Client: A tryptophan on a strand, with a helix lying beside it, marks the site on this target, a protein phosphatase from Rhodospirillales. The binder is an antibody Fv.

The target sequence is MALPQDPASLNAAAAWQPDLILTLMTVDEIAAKGVTNAVTDVAKLVTDWRHAPIIDYGVPGPAFEAAWPALSTDLHQLIDDGKRVLIHCHGGIGRSGLISARLLVDRGLSPAAAVAAVRSVRPGAIETAEQEHSLTAYAAQK

The starting design is VH: EVQLVQSGAEVKKPGASVKVSCKASGYTFANPSMHWVRQAPGQGLEWMGRIFPVLGSINYAQKFQGRVTMTRDTSISTAYMELSRLRSDDTAVYYCARGLLNYWGQGTLVTVSS VL: QSVLTQPPSVSEAPRQRVTISCSGSSSDIGIRHVHWYQQLPGKAPKLLIYYNNRRPAGVSDRFSGSKSGTSASLAISGLQSEDEADYYCAAWVVSINVYVFGGGTKLTVL

Structure prediction before any mutation:
């Protein structure tokens, strides 16, 4: 999902009633784009706000990968319970699409099927070849 | 393992301010929120607000808006809560709690004497 | 004002089962998940139940939680003297951006 930056998009996110919100933007990106207040307003929608930064147009780095086993366990448990997980970056296409596809791979889809499923809901999701390759590499480690 | 260690008990006069610290230790957290909760003697728990240490931003309970200031120093993994213009009914144990309020500090007794 | 209402006290005999209720005040308040805390005398609160019915590691399966609509319950089976404590429900209330605790329930094991 794209970062809500106006009242209408923030109200839409709130009306969806997320149970957990995962922010993928780096602190440097948030500061450089002047969106600290927007990210804070999104974080206020839930008790369970998580921060797992990925560089814009990038793939998960070592810090993300170190945190991912515990984070993904929590995310899958919420999904199994019918809870709502909101994953966002700035544009709502690249990084959030990649992590959404990663969750689908965890749940049994091939990388190609996961990419197709995410793109069926969000056209243009998963913006770079490097992001697609990271998903294939992730699936192979399974 | 996560530990939250708070500063020691304080005795204050009405009108003064108090600043309570909460030092976090352990491995890096995925959830950076820090909450402050107080409990007057013989009373229930009362949420005061939270700080998002990564962002430096805050979310205060309306009751404390204008009297409470929550800050942090990320270099020493420490959160602070300052309550100003103290009254006798601010006498309470003040707790910090992190994440889903699943990790709590030991509490800091603040006594505001008449 | 408190959004979550709990009975001020409950009591029950050892080895029996007790429930503690937690009721939301209005349907226009967005309470989706209730958490439960145990506070032993002189101690900080301890998380017992989160997301209505989940137990953290180390919490006995004698403790269970449930939620239906705006009403939630904590059940404690096989009551022991060590269970004498104050119990608080809590929830994040999105409409006003606050974390709310119930008034607390003192459990006495007779």
């Amino acid at each position: 999902m794209a970062l809500p930056q106006d009242p209408a998009s923030l109200n839409a996110a709130a009306a969806w009633q997320p149970d957990l919100i995962l922010t993928l933007m780096t602190v440097d990106e948030i500061a450089a784009k002047g969106v600290t207040n927007a990210v804070t307003d999104v974080a206020k929608l839930v008790t369970d706000w998580r921060h797992a930064p990925i560089i814009d147009y990038g793939v998960p780095g070592p810090a993300f990968e170190a945190a991912w086993p515990a984070l993904s366990t929590d995310l899958h448990q919420l999904i199994d319970d019918g809870k709502r997980v909101l994953i966002h970056c700035h544009g709502g296409i690249g990084r959030s699409g990649l992590i959404s596809a990663r969750l689908l791979v965890d749940r049994g889809l091939s990388p190609a099927a996961a990419v197709a499923a995410v793109r069926s809901v969000r056209p243009g999701a998963i913006e770079t070849a490097e992001q697609e390759h990271s998903l294939t590499a992730y699936a192979a480690q399974k | 393992e996560v530990q939250l260690v708070q500063s020691g008990a304080e005795v204050k006069k009405p009108g003064a301010s108090v600043k309570v610290s909460c030092k976090a230790s352990g491995y890096t957290f995925a959830n950076p929120s820090m909450h402050w909760v107080r409990q007057a003697p013989g009373q229930g728990l009362e949420w005061m607000g939270r700080i998002f240490p990564v962002l430096g931003s805050i979310n205060y309970a309306q009751k404390f808006q204008g009297r409470v200031t929550m800050t942090r120093d990320t270099s020493i993994s420490t959160a602070y809560m300052e309550l100003s213009r103290l009254r006798s009914d601010d006498t309470a144990v003040y707790y910090c709690a992190r994440g889903l309020l699943n990790y709590w500090g030991q509490g800091t007794l603040v006594t505001v004497s008449s | 004002q408190s959004v979550l209402t709990q009975p001020p006290s409950v009591s029950e005999a050892p080895r029996q089962r007790v429930t503690i209720s937690c009721s939301g005040s209005s349907s226009d308040i967005g309470i989706r998940h209730v958490h439960w805390y145990q506070q032993l005398p002189g101690k900080a609160p301890k998380l017992l139940i989160y997301y209505n019915n989940r137990r953290p590691a180390g919490v006995s399966d004698r403790f269970s939680g449930s939620k239906s609509g705006t009403s939630a319950s904590l059940a404690i089976s096989g009551l022991q003297s060590e269970d004498e404590a104050d119990y608080y429900c809590a929830a994040w209330v999105v409409s006003i951006n606050v974390y709310v605790f119930g008034g607390g329930t003192k459990l006495t094991v007779l």

Consultant: That tryptophan is W49. Antibody residues take H: for the heavy chain and L: for the light, numbered sequentially along each chain, while target residues have no prefix. Every structure and binding effect here is computed rather than measured.

Client: The first step is L:R54G. This CDR-L2 arginine lies against Q77 and forms a salt bridge with D81. Would binding suffer?

Consultant: No, it is predicted to hold about steady, and the starting design remains the current lead. Glycine makes no lasting contact. Elsewhere, H:F29 picks up A52, P53 and A63, while H:F52 loses T40 and L:W92 loses K44. The salt bridge seems dispensable, though the new contacts may mask its loss.

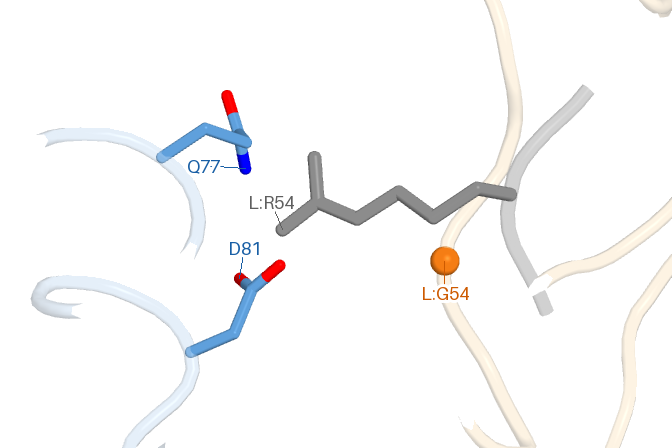
L:R54G near Q77 and D81, with the old side chain gray, the new one orange and target residues blue. The close-ups each come from a single predicted structure, whose polar contacts are dashed; the discussion ignores those that don't recur across predictions.

Client: H:F52, in CDR-H2, nestles among T40, A43, K44 and W49. How does H:F52L fare against the current lead?

Consultant: It fares worse in the prediction. Leucine keeps only W49. L:N97 now rests on K44, but the salt bridge from L:R32 to D19 and the hydrogen bond from L:W92 to the L45 backbone disappear. The flat ring probably spans the gap between helix and strand in a way leucine cannot.

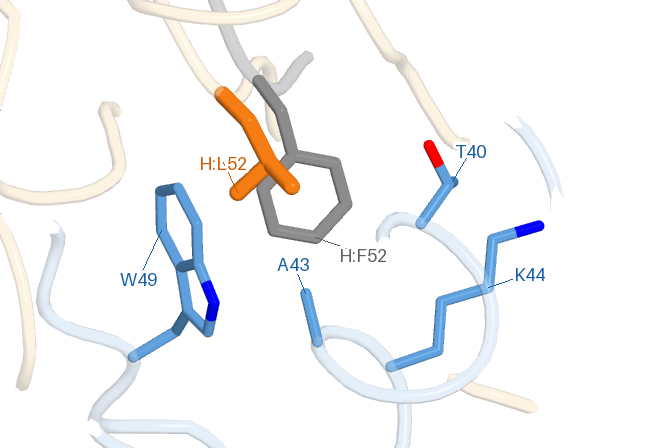
H:F52L with T40, A43, K44 and W49.

Client: Take L:W92V with L:N97W, both in CDR-L3. The tryptophan covers K44, L45 and V46 and hydrogen-bonds to the K44 and L45 backbone; the asparagine only grazes K44. How does the pair change binding?

Consultant: It severely erodes predicted binding, leaving no reliable pose. Valine has neither the broad face nor the hydrogen-bond donor of tryptophan, a plausible cause, but new bulk at L:97 could also be responsible.

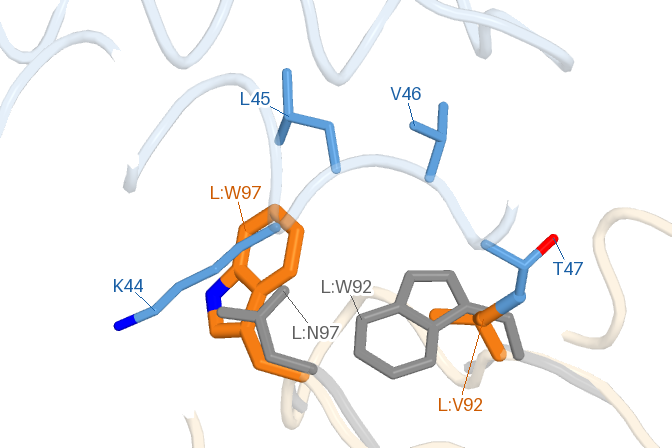
L:W92V and L:N97W with K44, L45, V46 and T47.

Client: Back to the ring between W49 and the helix. What do you predict for complex formation with H:F52M?

Consultant: It is predicted to be strongly disfavoured, with no trustworthy placement of the antibody. Methionine is hydrophobic and similar in size, but flexible, which suggests that the rigid aromatic shape matters.

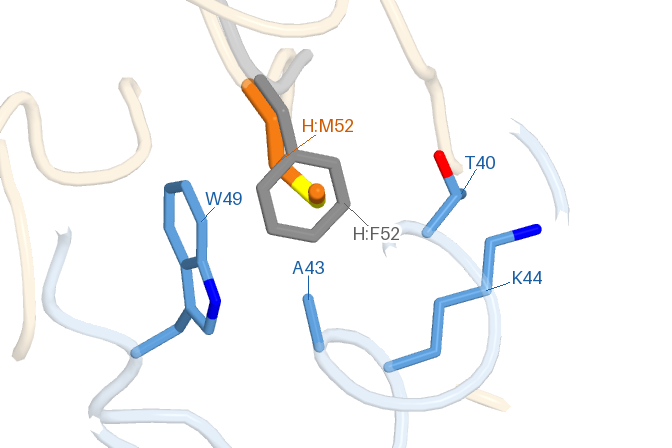
H:F52M with T40, A43, K44 and W49.

Client: H:S57, in CDR-H2, sits against T40 and hydrogen-bonds to it, while L:N97 just brushes K44. If H:S57H and L:N97D were made together, would binding suffer?

Consultant: Yes, it is predicted to suffer badly, and no dependable pose emerges. Histidine may be too large for the space beside T40. Aspartate near a lysine sounds attractive, but its effect cannot be separated from its partner's.

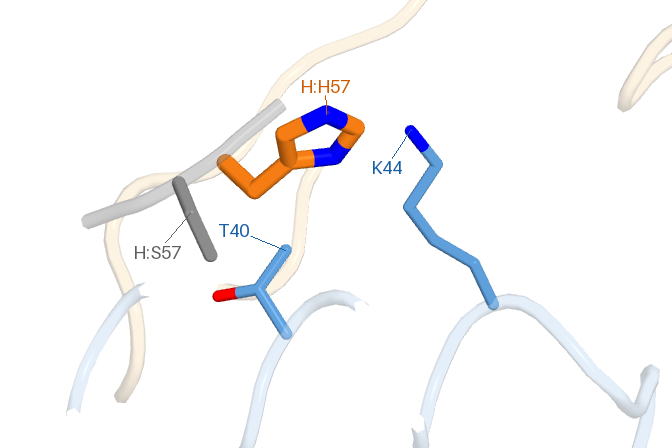
H:S57H with T40 and K44.

Client: How does H:F52R with H:L100Q fare? The phenylalanine bridges the helix and W49, and the leucine, in CDR-H3, rests on T47.

Consultant: It fares far worse computationally, with no convincing complex. Both mutations make a hydrophobic contact polar, and arginine would bring positive charge near K44. The earlier H:F52 variants cast suspicion on the arginine, but the glutamine may contribute.

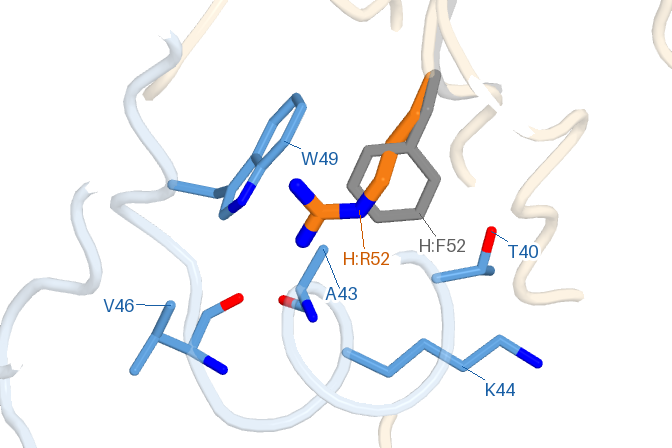
H:F52R, laid onto the earlier design's pose, with T40, A43, K44, V46 and W49.

Client: H:N59 in CDR-H2 touches K44, and L:Y99 in CDR-L3 touches T47. Explain how H:N59L with L:Y99F changes binding.

Consultant: The pair erodes predicted binding. Leucine still meets K44, but phenylalanine scarcely reaches T47. H:F52 loses T40 and L:W92 loses its bond to the L45 backbone, although H:F29 again gains A52, P53 and A63. Polar groups may suit this patch better, though neither mutation can be singled out.

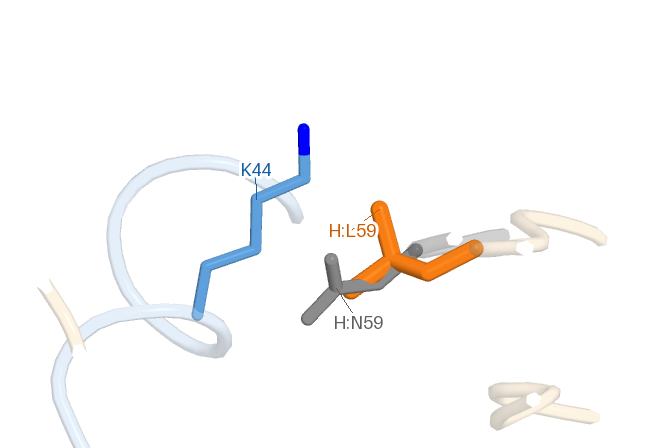
H:N59L beside K44.

Client: Predict the outcome of H:F52I, again replacing the ring that contacts T40, A43, K44 and W49.

Consultant: Complex formation is predicted to be heavily disfavoured. Isoleucine holds only W49, and H:S57 loses its hydrogen bond to T40. As with leucine and methionine, hydrophobicity alone appears insufficient.

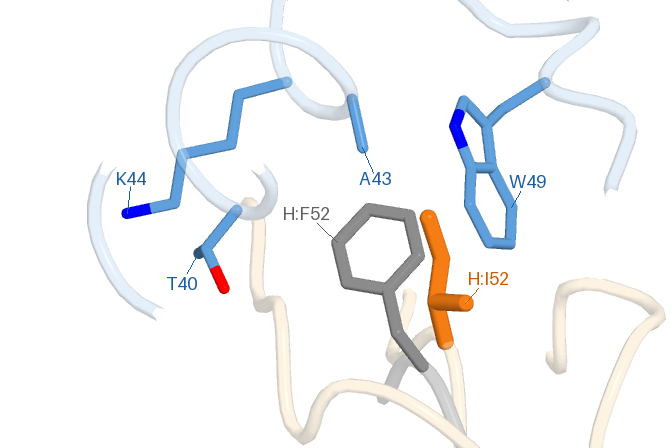
H:F52I with T40, A43, K44 and W49.

Client: H:L55, in CDR-H2, leans on V39 and W49. Would binding suffer with H:L55F?

Consultant: Yes, it is expected to suffer. Phenylalanine keeps both partners and adds I30 and T36, while L:W92 slips off K44. The contacts do not readily explain the result, but touching more residues need not mean fitting better.

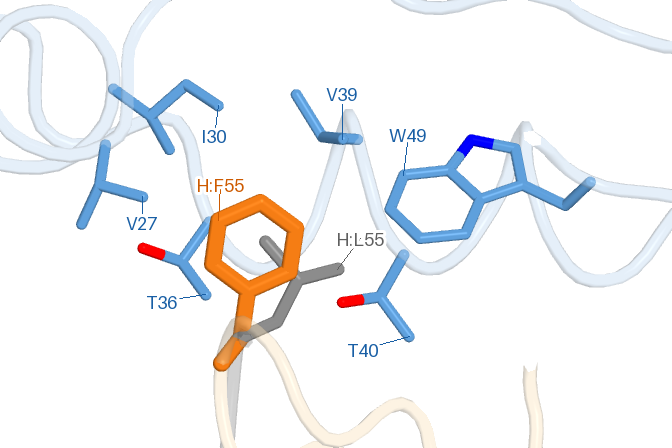
H:L55F with V27, I30, T36, V39, T40 and W49.

Client: L:H33, in CDR-L1, hydrogen-bonds to D19 and lies against it and K83. How does L:H33W compare with the current lead?

Consultant: It fares about equally in the prediction, so the starting design stays. Tryptophan preserves the same bond and packing, while L:W92 loses K44. The position apparently has room for a larger hydrogen-bond donor.

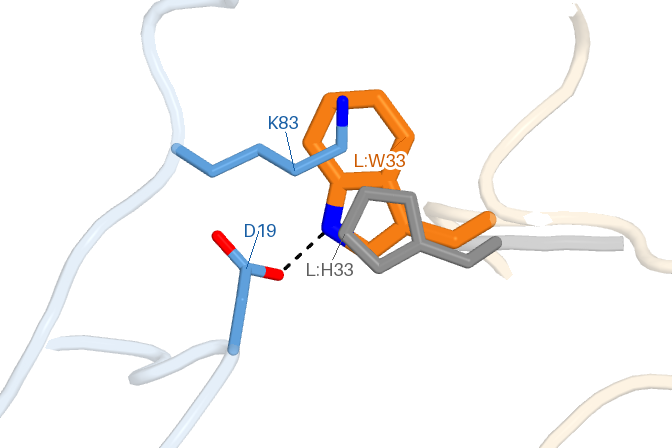
L:H33W with D19 and K83.

Client: H:R50, in CDR-H2, donates a hydrogen bond to the backbone of V46. What does H:R50Y do to binding?

Consultant: It sharply erodes predicted binding, and the antibody finds no reliable position. Arginine's long, flexible side chain can deliver a donor to a backbone carbonyl in this loop, a geometry tyrosine probably cannot match.

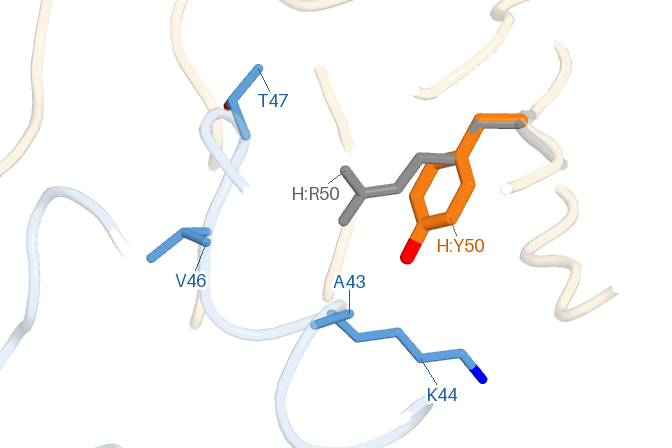
H:R50Y, laid onto the earlier design's pose, with A43, K44, V46 and T47.

Client: Predict the outcome of H:P32Y with L:H33R. The proline, in CDR-H1, hardly contacts W49; the histidine bonds to D19 and touches K83.

Consultant: Complex formation is predicted to be favoured, and this becomes the current lead. Tyrosine lies against the target's R50, and the new arginine forms a salt bridge with D19 despite the nearby positive charge of K83. H:N31 gains a backbone-to-backbone hydrogen bond with H51, H:V54 reaches V27, and H:L55 trades W49 for I30. Better engagement of the strand and the added charge pair could both help; neither mutation is tested alone.

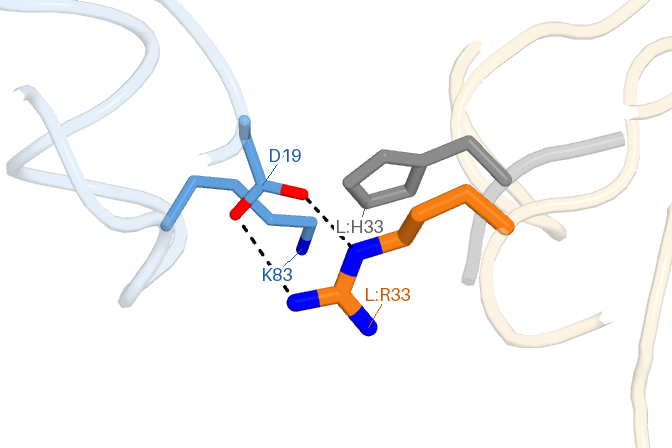
L:H33R with D19 and K83.

Client: On that new background, would binding suffer with H:S57I, replacing the serine that hydrogen-bonds to T40?

Consultant: Yes, the predicted loss is large, with no credible pose. Isoleucine removes the hydroxyl and adds branched bulk. Together with the histidine variant, this suggests a tight spot suited to a small polar residue.

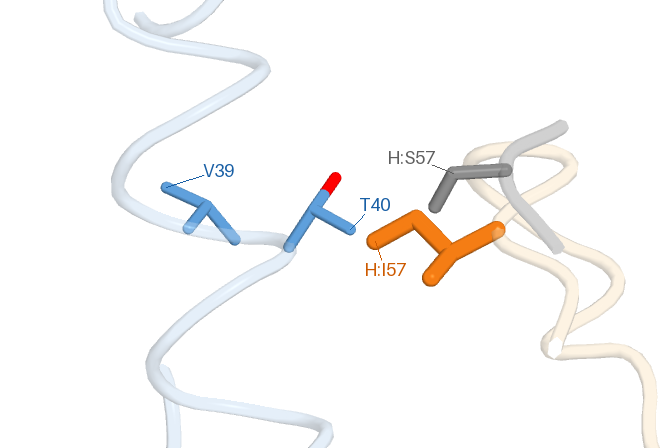
H:S57I with V39 and T40.

Client: In the current lead, L:Y51 of CDR-L2 touches D19, L78 and K83 and hydrogen-bonds to the D19 backbone. How does L:Y51R fare?

Consultant: It fares much worse in the modelling. Arginine keeps L78 and forms a salt bridge with D48, but gives up D19 and K83. Backbone bonds from H:N31 to H51 and from H:R50 to T47 also go. The new charge pair seemingly cannot replace the ring's fit and its hydroxyl.

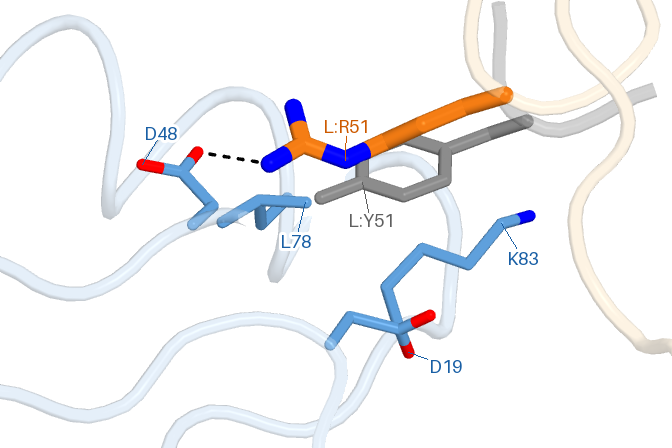
L:Y51R with D19, D48, L78 and K83.

Client: H:N31, in CDR-H1, lies against H51 and hydrogen-bonds to its backbone, including through its own main chain. Explain how H:N31T changes binding.

Consultant: It boosts predicted binding and is carried into the current lead. Threonine keeps the backbone-to-backbone bond, drops the other H51 contacts and settles against the target's R50. A compact side chain may fit better along this strand.

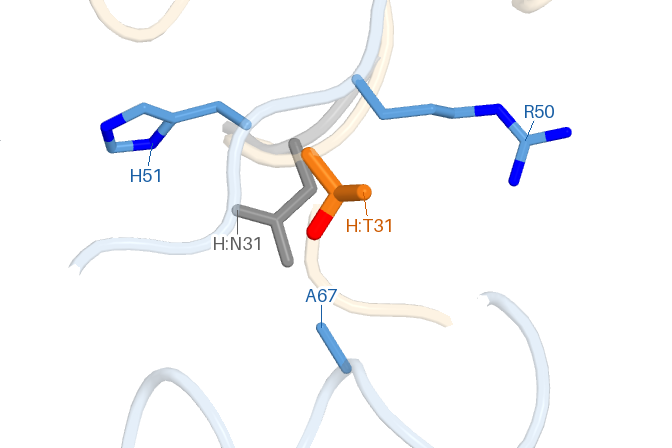
H:N31T with the target's R50, H51 and A67.

Client: Predict the outcome of H:T31I, replacing that threonine against the target's R50 and H51.

Consultant: Complex formation is predicted to be disfavoured, so threonine stays. Isoleucine makes the same contacts, while H:L55 regains W49 and L:W92 loses L45. Those details leave the cause unclear; threonine's smaller size or its hydroxyl may suit these polar surroundings.

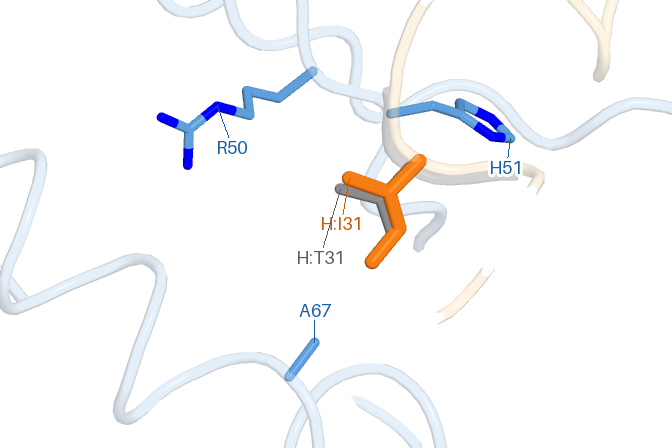
H:T31I with the target's R50, H51 and A67.

Client: H:V54, in CDR-H2, now touches V27, W49 and H51. Would binding suffer with H:V54A?

Consultant: No, it is predicted to improve, making this the current lead. Alanine retains only H51. H:L55 moves from I30 back to W49, and L:W92 loses L45. The W49 gain and L45 loss also accompany H:T31I, so they cannot explain the improvement alone. Less bulk may let the loop sit more comfortably.

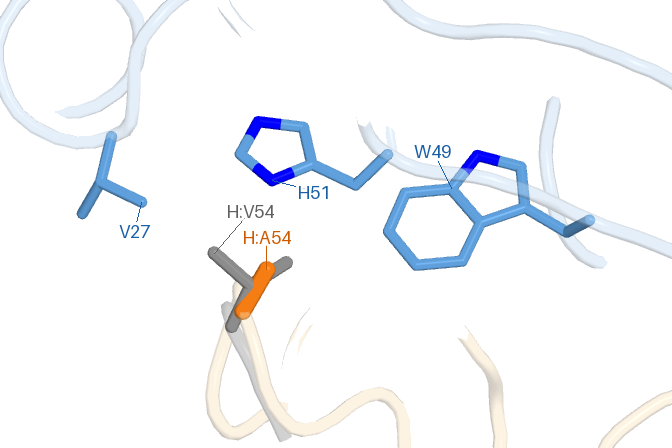
H:V54A with V27, W49 and H51.

Client: Which design is best overall?

Consultant: That last one, carrying H:N31T, H:P32Y, H:V54A and L:H33R. Its predicted binding is far better than the starting design's, and its modelled interface is confident. In it, H:Y32 also hydrogen-bonds to the target's R50.

Its sequence is VH: EVQLVQSGAEVKKPGASVKVSCKASGYTFATYSMHWVRQAPGQGLEWMGRIFPALGSINYAQKFQGRVTMTRDTSISTAYMELSRLRSDDTAVYYCARGLLNYWGQGTLVTVSS VL: QSVLTQPPSVSEAPRQRVTISCSGSSSDIGIRRVHWYQQLPGKAPKLLIYYNNRRPAGVSDRFSGSKSGTSASLAISGLQSEDEADYYCAAWVVSINVYVFGGGTKLTVL

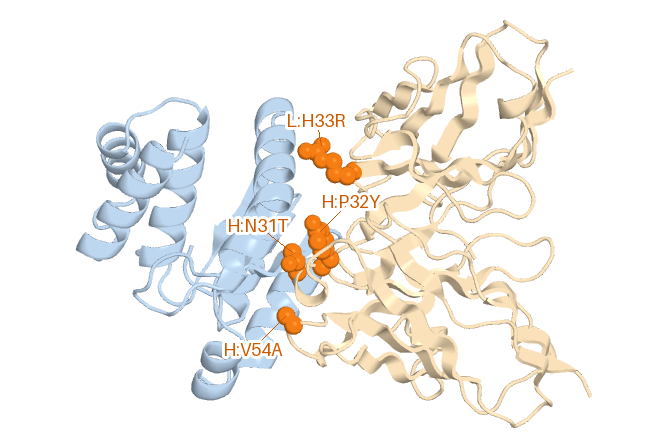
The whole final complex, with the target pale blue, the binder pale orange and side chains that differ from the start as orange spheres.

Client: What does this target want from a binder?

Consultant: The predictions favor an aromatic ring at H:52 between W49 and the helix, a small hydroxyl at H:57 for T40, arginine at H:50 for the V46 and T47 backbone, and tyrosine at L:51 for D19, L78 and K83. Tryptophan at L:92, bonding to the K44 and L45 backbone, looks worth keeping, though it is only changed in a pair.

Along the strand, they favor compact residues, threonine at H:31 and alanine at H:54, with leucine at H:55. Tyrosine at H:32 and arginine at L:33 are favored together, facing the target's R50 and D19 respectively. L:54 appears tolerant.

They argue against non-aromatic residues at H:52, extra bulk at H:55 or H:57, isoleucine at H:31, and trading the backbone hydrogen bonds of H:R50 or L:Y51 for other chemistry, even a new salt bridge.